# Design review: a minibinder for pyrrolidone-carboxylate peptidase

Target, pyrrolidone-carboxylate peptidase: MRVVLTGFEPFGGDGTNPSWDAVRLVAEQYAAAGSPGGYELVVAELPCEFGRSLDVLRELVGTHAPDVVVCVGQAGGRTGVTPERVAVNLDDARIPDNAGDQPIDVPVVEGGPTAYFGTLPVKACVEALHEADIPASVSHTAGTFVCNHVFYGLMHLAATEFPQLRGGFVHVPYAPGQGHEDAPSLPVETTARALSLIIHTTVTRTTDLHTTAGALH

Starting binder: SEIELSEEEEEQIRELIRILVKAGVIKPKDLEAMKKSYKEVEEEAGDDEDDKDYKATYKAMMEAAEYELN

The site has a hydrophobic patch made of the target's Val88, Leu90, Phe117 and Leu216, along with His140 and the basic residues Arg85, Lys123 and Arg205. The 70-residue binder meets it mainly through helices 1 and 3. Below, residues numbered above 70 belong to the target and all others to the binder.

All structures and outcomes here come from computation, not from measurement. Each variant is built on and compared with the reference, the best design so far.

## 1. Position 20

Phenylalanine in place of Leu20, in helix 1, is predicted to be very harmful. The leucine rests against the target's Val88 and Leu90. A rigid ring may be too bulky there, but the variant cannot be placed reliably on the target, so its contacts are unknown.

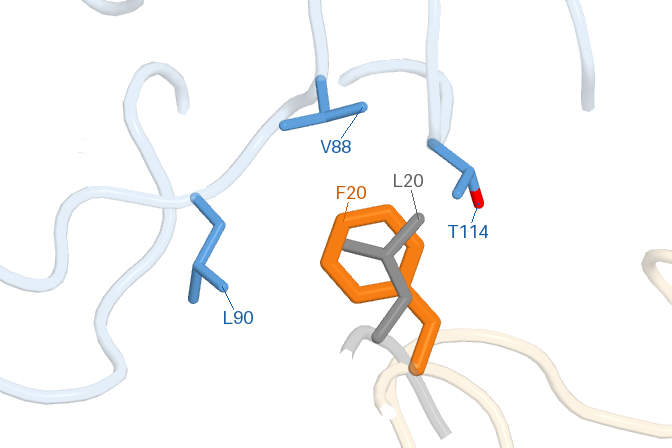
Phenylalanine (orange) in place of Leu20 (gray), with the target's Val88, Leu90 and Thr114 in blue. Each close-up shows one of several predicted models, with close polar atoms joined by dashes; a bond that most other predictions lack is treated as absent in the text.

## 2. Positions 25 and 41

Arginine in place of Val25 and leucine in place of Val41 are together predicted to be helpful, and both enter the reference. In the loop after helix 1, Val25 touches the target's Leu90 and Thr114. Arginine instead forms a salt bridge with Asp105, while its backbone hydrogen-bonds to Thr114. Position 41, in helix 2, has no stable contact before or after, so arginine is the likelier contributor, although neither edit is tested alone.

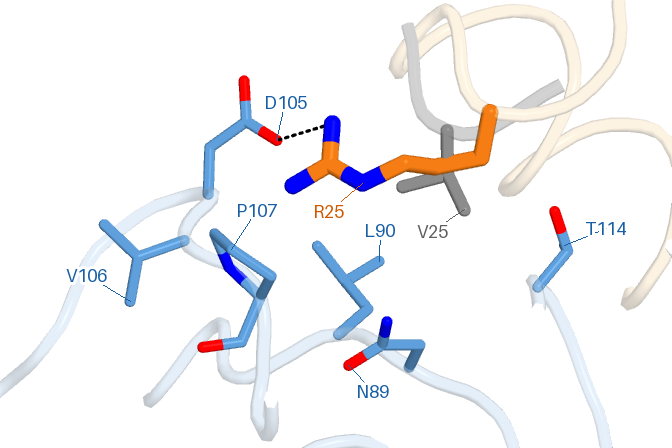
Arginine in place of Val25, with the target's Leu90, Asp105, Pro107 and Thr114.

## 3. Position 62

Valine in place of Met62 is predicted to be harmful and is dropped. Neither side chain has a lasting contact with the target, so the interface offers little explanation. Beta-branched valine may destabilize helix 3 or fill the binder's interior less well.

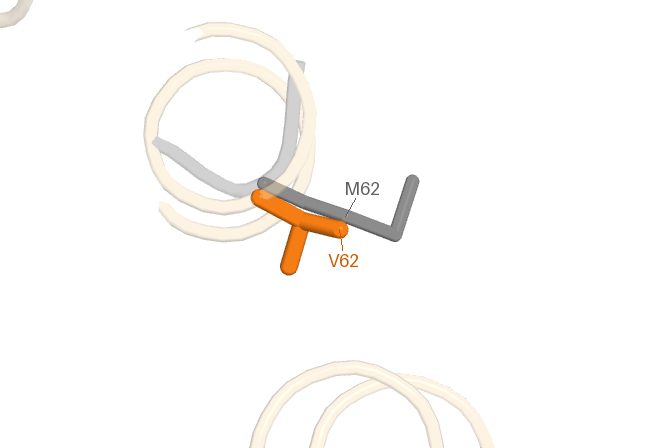
Valine in place of Met62, with no target residue near enough to draw.

## 4. Position 12

Glutamate in place of Gln12, in helix 1, is predicted to be harmless, but it brings no gain and glutamine stays. Both hydrogen-bond to the target's His140, including its backbone, and touch Thr141. Their similar shapes and oxygen acceptors probably let one stand in for the other.

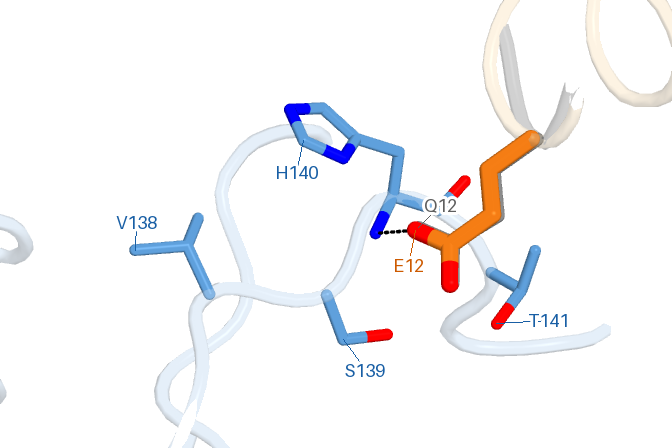
Glutamate in place of Gln12, beside the target's His140 and Thr141.

## 5. Position 9

Alanine in place of Glu9, in helix 1, is predicted to be helpful and is carried forward. Glutamate pairs with the target's Lys123 and lies against His140, whereas alanine only grazes His140. Meanwhile the binder's Asp50 gains contact with Lys123 and hydrogen bonds to the backbones of Val122 and Lys123. Removing one acid may let another settle more favorably, outweighing the lost salt bridge.

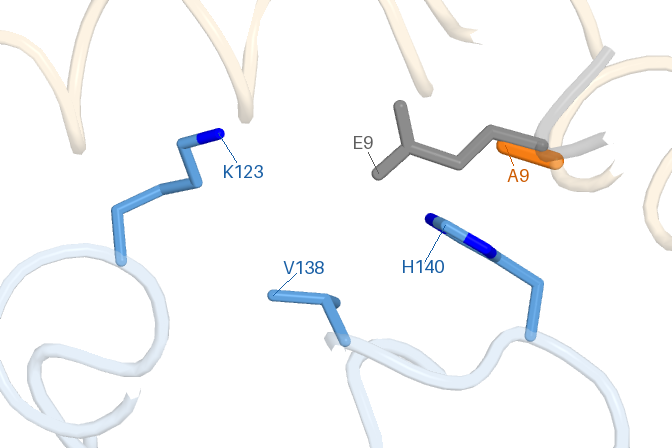
Alanine in place of Glu9, with the target's Lys123, Val138 and His140.

## 6. Position 53

In helix 3, phenylalanine in place of Asp53 is predicted to be harmful. Aspartate forms a salt bridge with the target's Arg85 and touches Lys123. The ring reaches Val122, Lys123 and Val138, but this extra packing apparently cannot replace a negative charge beside two basic residues.

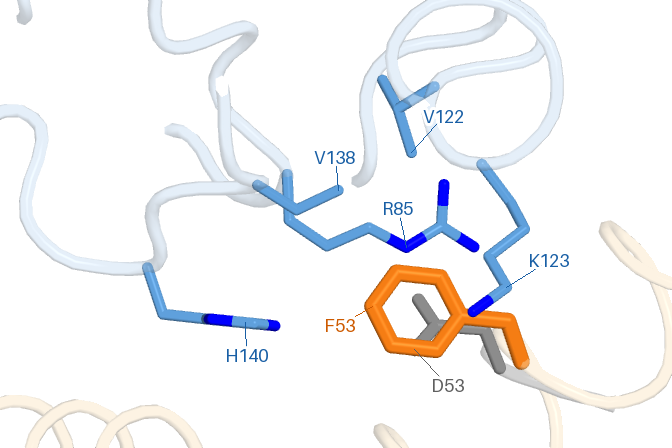
Phenylalanine in place of Asp53, among the target's Arg85, Val122, Lys123 and Val138.

## 7. Position 26

Leucine in place of Ile26 is predicted to be helpful and joins the reference. This loop residue goes from brushing the target's Thr114 to packing against it. The binder's Arg25 also gains contact with Pro107, and Ala33 with His217. Moving the side-chain branch farther from the backbone may help the loop fit.

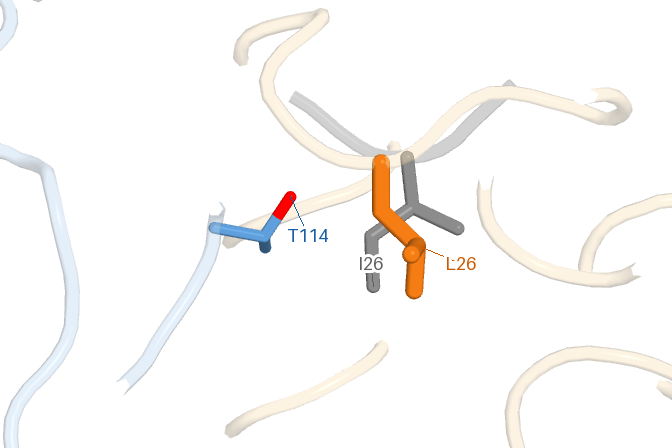
Leucine in place of Ile26, next to the target's Thr114.

## 8. Position 54

Leucine in place of Tyr54, in helix 3, is predicted to be harmless, and the reference is unchanged. Leucine keeps the contacts with the target's Phe117 and Leu209 and adds Arg85, but loses tyrosine's packing against Ala213 and its hydrogen bonds to the Ala213 and Gly214 backbones. Hydrophobic filling seems to matter more here than those bonds.

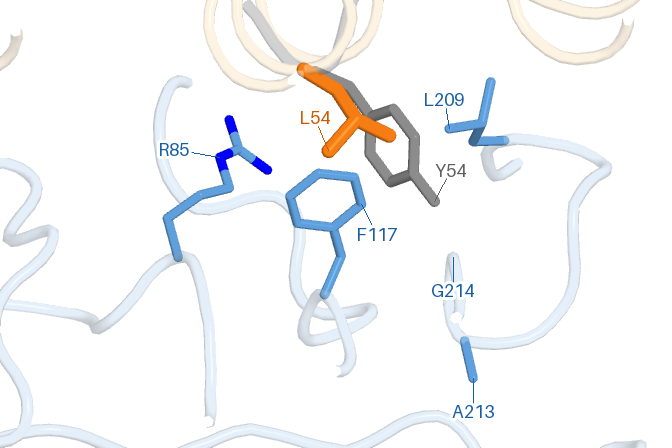
Leucine in place of Tyr54, with the target's Arg85, Phe117, Leu209, Ala213 and Gly214.

## 9. Positions 53 and 58

Combining phenylalanine in place of Asp53 with alanine in place of Tyr58, both in helix 3, is predicted to be very harmful. The salt bridge to the target's Arg85 disappears again. Tyr58 covers Phe117 and Leu216, while alanine reaches only Phe117. The penalty exceeds that of variant 6, suggesting that the tyrosine's bulk matters, though the reference has changed in between.

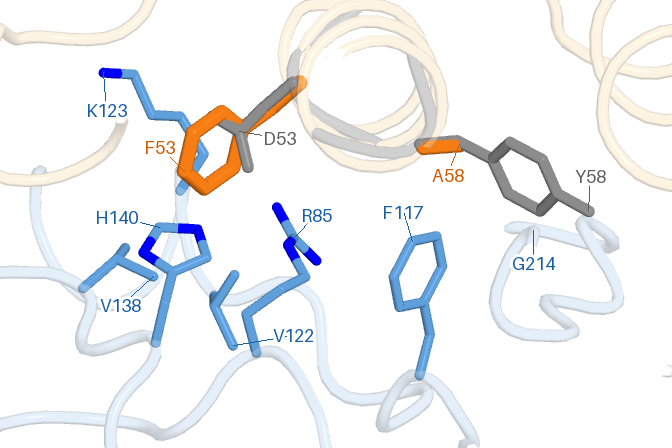
Phenylalanine in place of Asp53 and alanine in place of Tyr58, with the target's Arg85, Phe117 and Lys123.

## 10. Positions 23 and 53

Aspartate in place of Ala23, with glutamate in place of Asp53, is predicted to be harmful. Ala23, in helix 1, sits against the target's Leu90. Aspartate gives up that contact and brings a negative charge close to Asp92 and Asp105. Because Glu53 preserves the Arg85 salt bridge, repulsion at position 23 is the more plausible cause, but the edits are not separated.

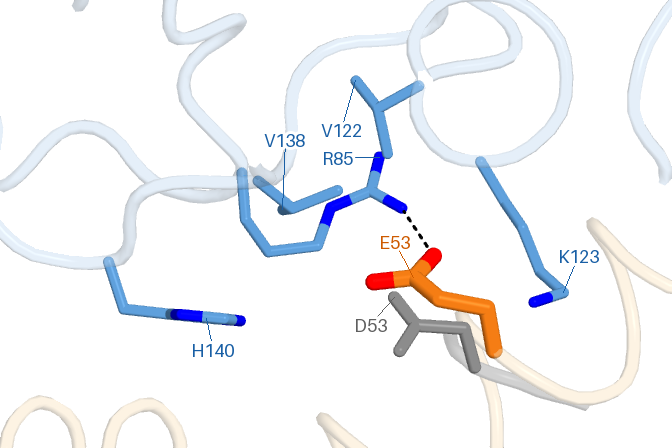
Glutamate in place of Asp53, near the target's Arg85 and Lys123.

## 11. Positions 9 and 12

Glutamate in place of both Ala9 and Gln12 is predicted to be very harmful. Glu9 regains its salt bridge with the target's Lys123, and Glu12 keeps the His140 hydrogen bonds, but the binder's Arg25 loses Pro107 and Met61 loses Val86. Two acids a helical turn apart might repel each other. However, variant 4 carries the same pair at no added cost, so the size of this penalty is unexplained.

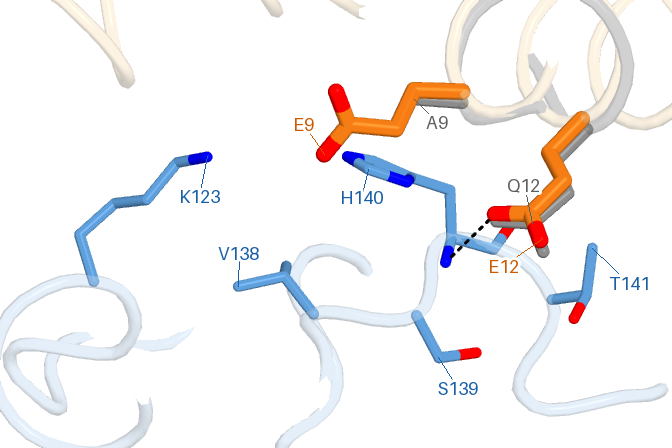
Glutamate in place of Ala9 and Gln12, with the target's Lys123, His140 and Thr141.

## 12. Positions 33 and 57

A variant with tyrosine in place of Ala33 and tryptophan in place of Thr57 is predicted to be very harmful. Position 33, in helix 2, touches the target's His217 either way. In helix 3, Thr57 meets only Phe117, while tryptophan also reaches Arg85, Val86 and His140. Yet the binder's Leu26 loses Thr114, Met61 loses Val86, and Tyr54 loses its bond to Gly214. Added bulk at either position may prop the surfaces apart.

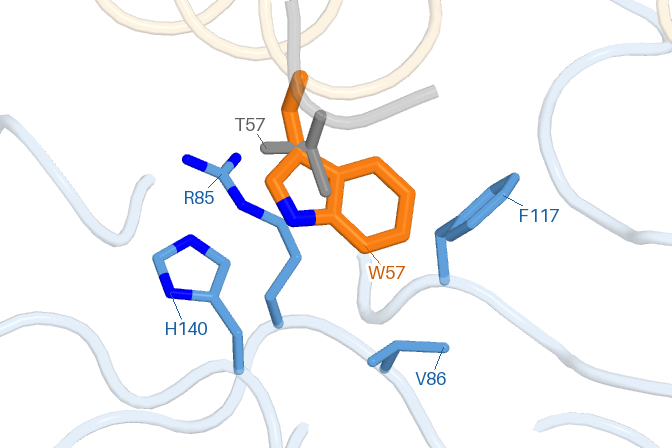
Tryptophan in place of Thr57, among the target's Arg85, Val86, Phe117 and His140.

## 13. Position 9

On its own, glutamate in place of Ala9 is predicted to be harmful, in agreement with variant 5. It lies against the target's His140, this time without a salt bridge, and the binder again loses its Pro107 contact and the one between Met61 and Val86. Glutamate here seems to disturb the wider fit whether or not it pairs with Lys123. The larger penalty in variant 11 suggests that Glu12 adds a cost in this background.

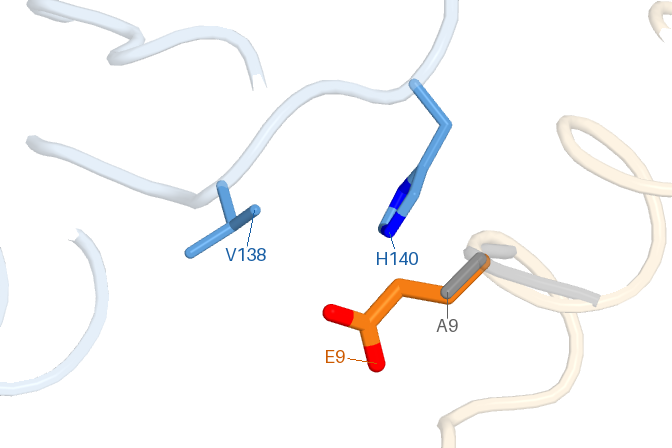
Glutamate in place of Ala9, beside the target's Val138 and His140.

## 14. Position 55

Valine in place of Lys55, in helix 3, is predicted to be harmless and is not kept. Neither residue steadily engages the target, which probably explains the tolerance. The neighboring Tyr54 trades packing against Ala213 for Arg85.

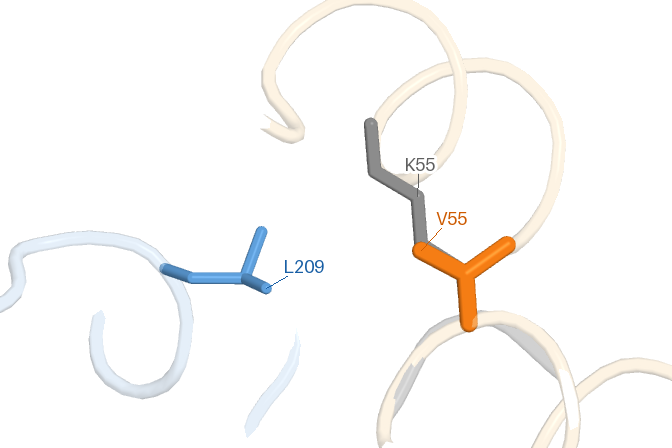
Valine in place of Lys55, with the target's Leu209.

## 15. Positions 34 and 41

In helix 2, alanine in place of Met34 and proline in place of Leu41 are jointly predicted to be very harmful. In the current reference, Met34 touches the target's Leu216 and Leu41 touches Ala213. Both contacts vanish, as does that between Ala33 and His217. Proline lacks a backbone amide hydrogen and may also break the helix, but each edit's share is unknown.

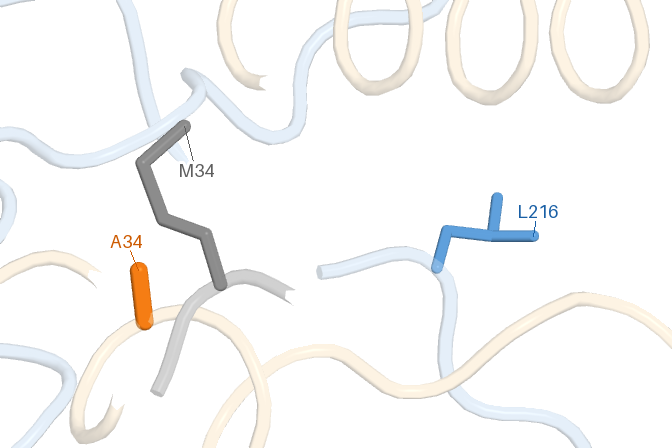
Alanine in place of Met34, with the target's Leu216.

## 16. Positions 44 and 46

Serine in place of Glu44, together with tyrosine in place of Gly46, is predicted to be harmful. In this loop before helix 3, serine loses glutamate's contact with the target's His210, while tyrosine gains one with Leu209. Either the lost contact or the loss of glycine's flexibility could be responsible.

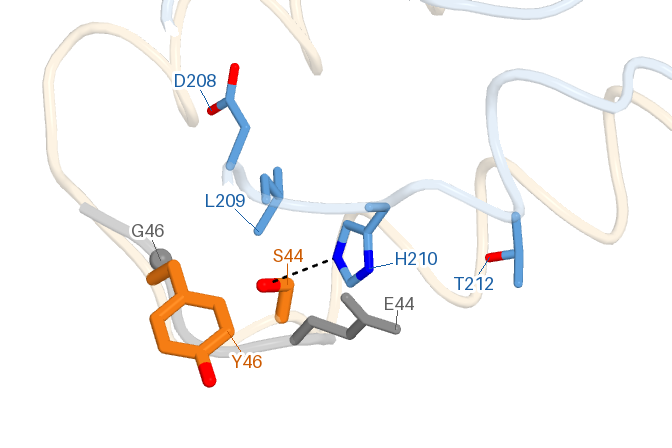
Serine in place of Glu44 and tyrosine in place of Gly46, near the target's Leu209, His210 and Thr212.

## The final design

The best design is variant 7, which carries Ala9, Arg25, Leu26 and Leu41. Its predicted interface is confident and far better than that of the starting binder.

Final binder: SEIELSEEAEEQIRELIRILVKAGRLKPKDLEAMKKSYKELEEEAGDDEDDKDYKATYKAMMEAAEYELN

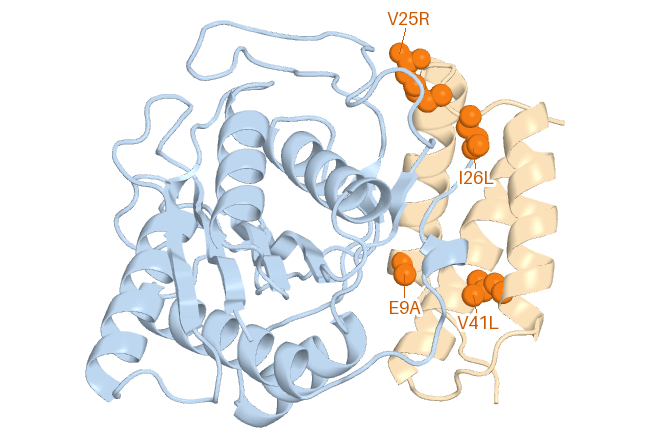
The final complex, with the target pale blue, the binder pale orange and side chains that differ from the start as orange spheres.

## What this target wants

The predictions favor a hydrophobic center. The binder's Leu16, Leu20 and Ala23 cover the target's Val86, Val88 and Leu90, while Tyr54, Thr57, Tyr58 and Met61 surround Phe117. Leucine also serves at position 54. Met34 and Leu41 extend the packing to Leu216 and Ala213.

Around that center, they favor an acid at position 53 for Arg85, glutamine at 12 for His140, and alanine over glutamate at 9, with Asp50 bonded to the target's backbone around Lys123. In the first loop they favor leucine at 26 against Thr114, and probably arginine at 25 near Asp105.

The predictions disfavor phenylalanine at 20 or 53 and valine at 62. On the less certain evidence of paired edits, they also argue against an acid at 23, large rings at 33 and 57, alanine at 34 or 58, proline in helix 2, and replacing Glu44 and Gly46 together.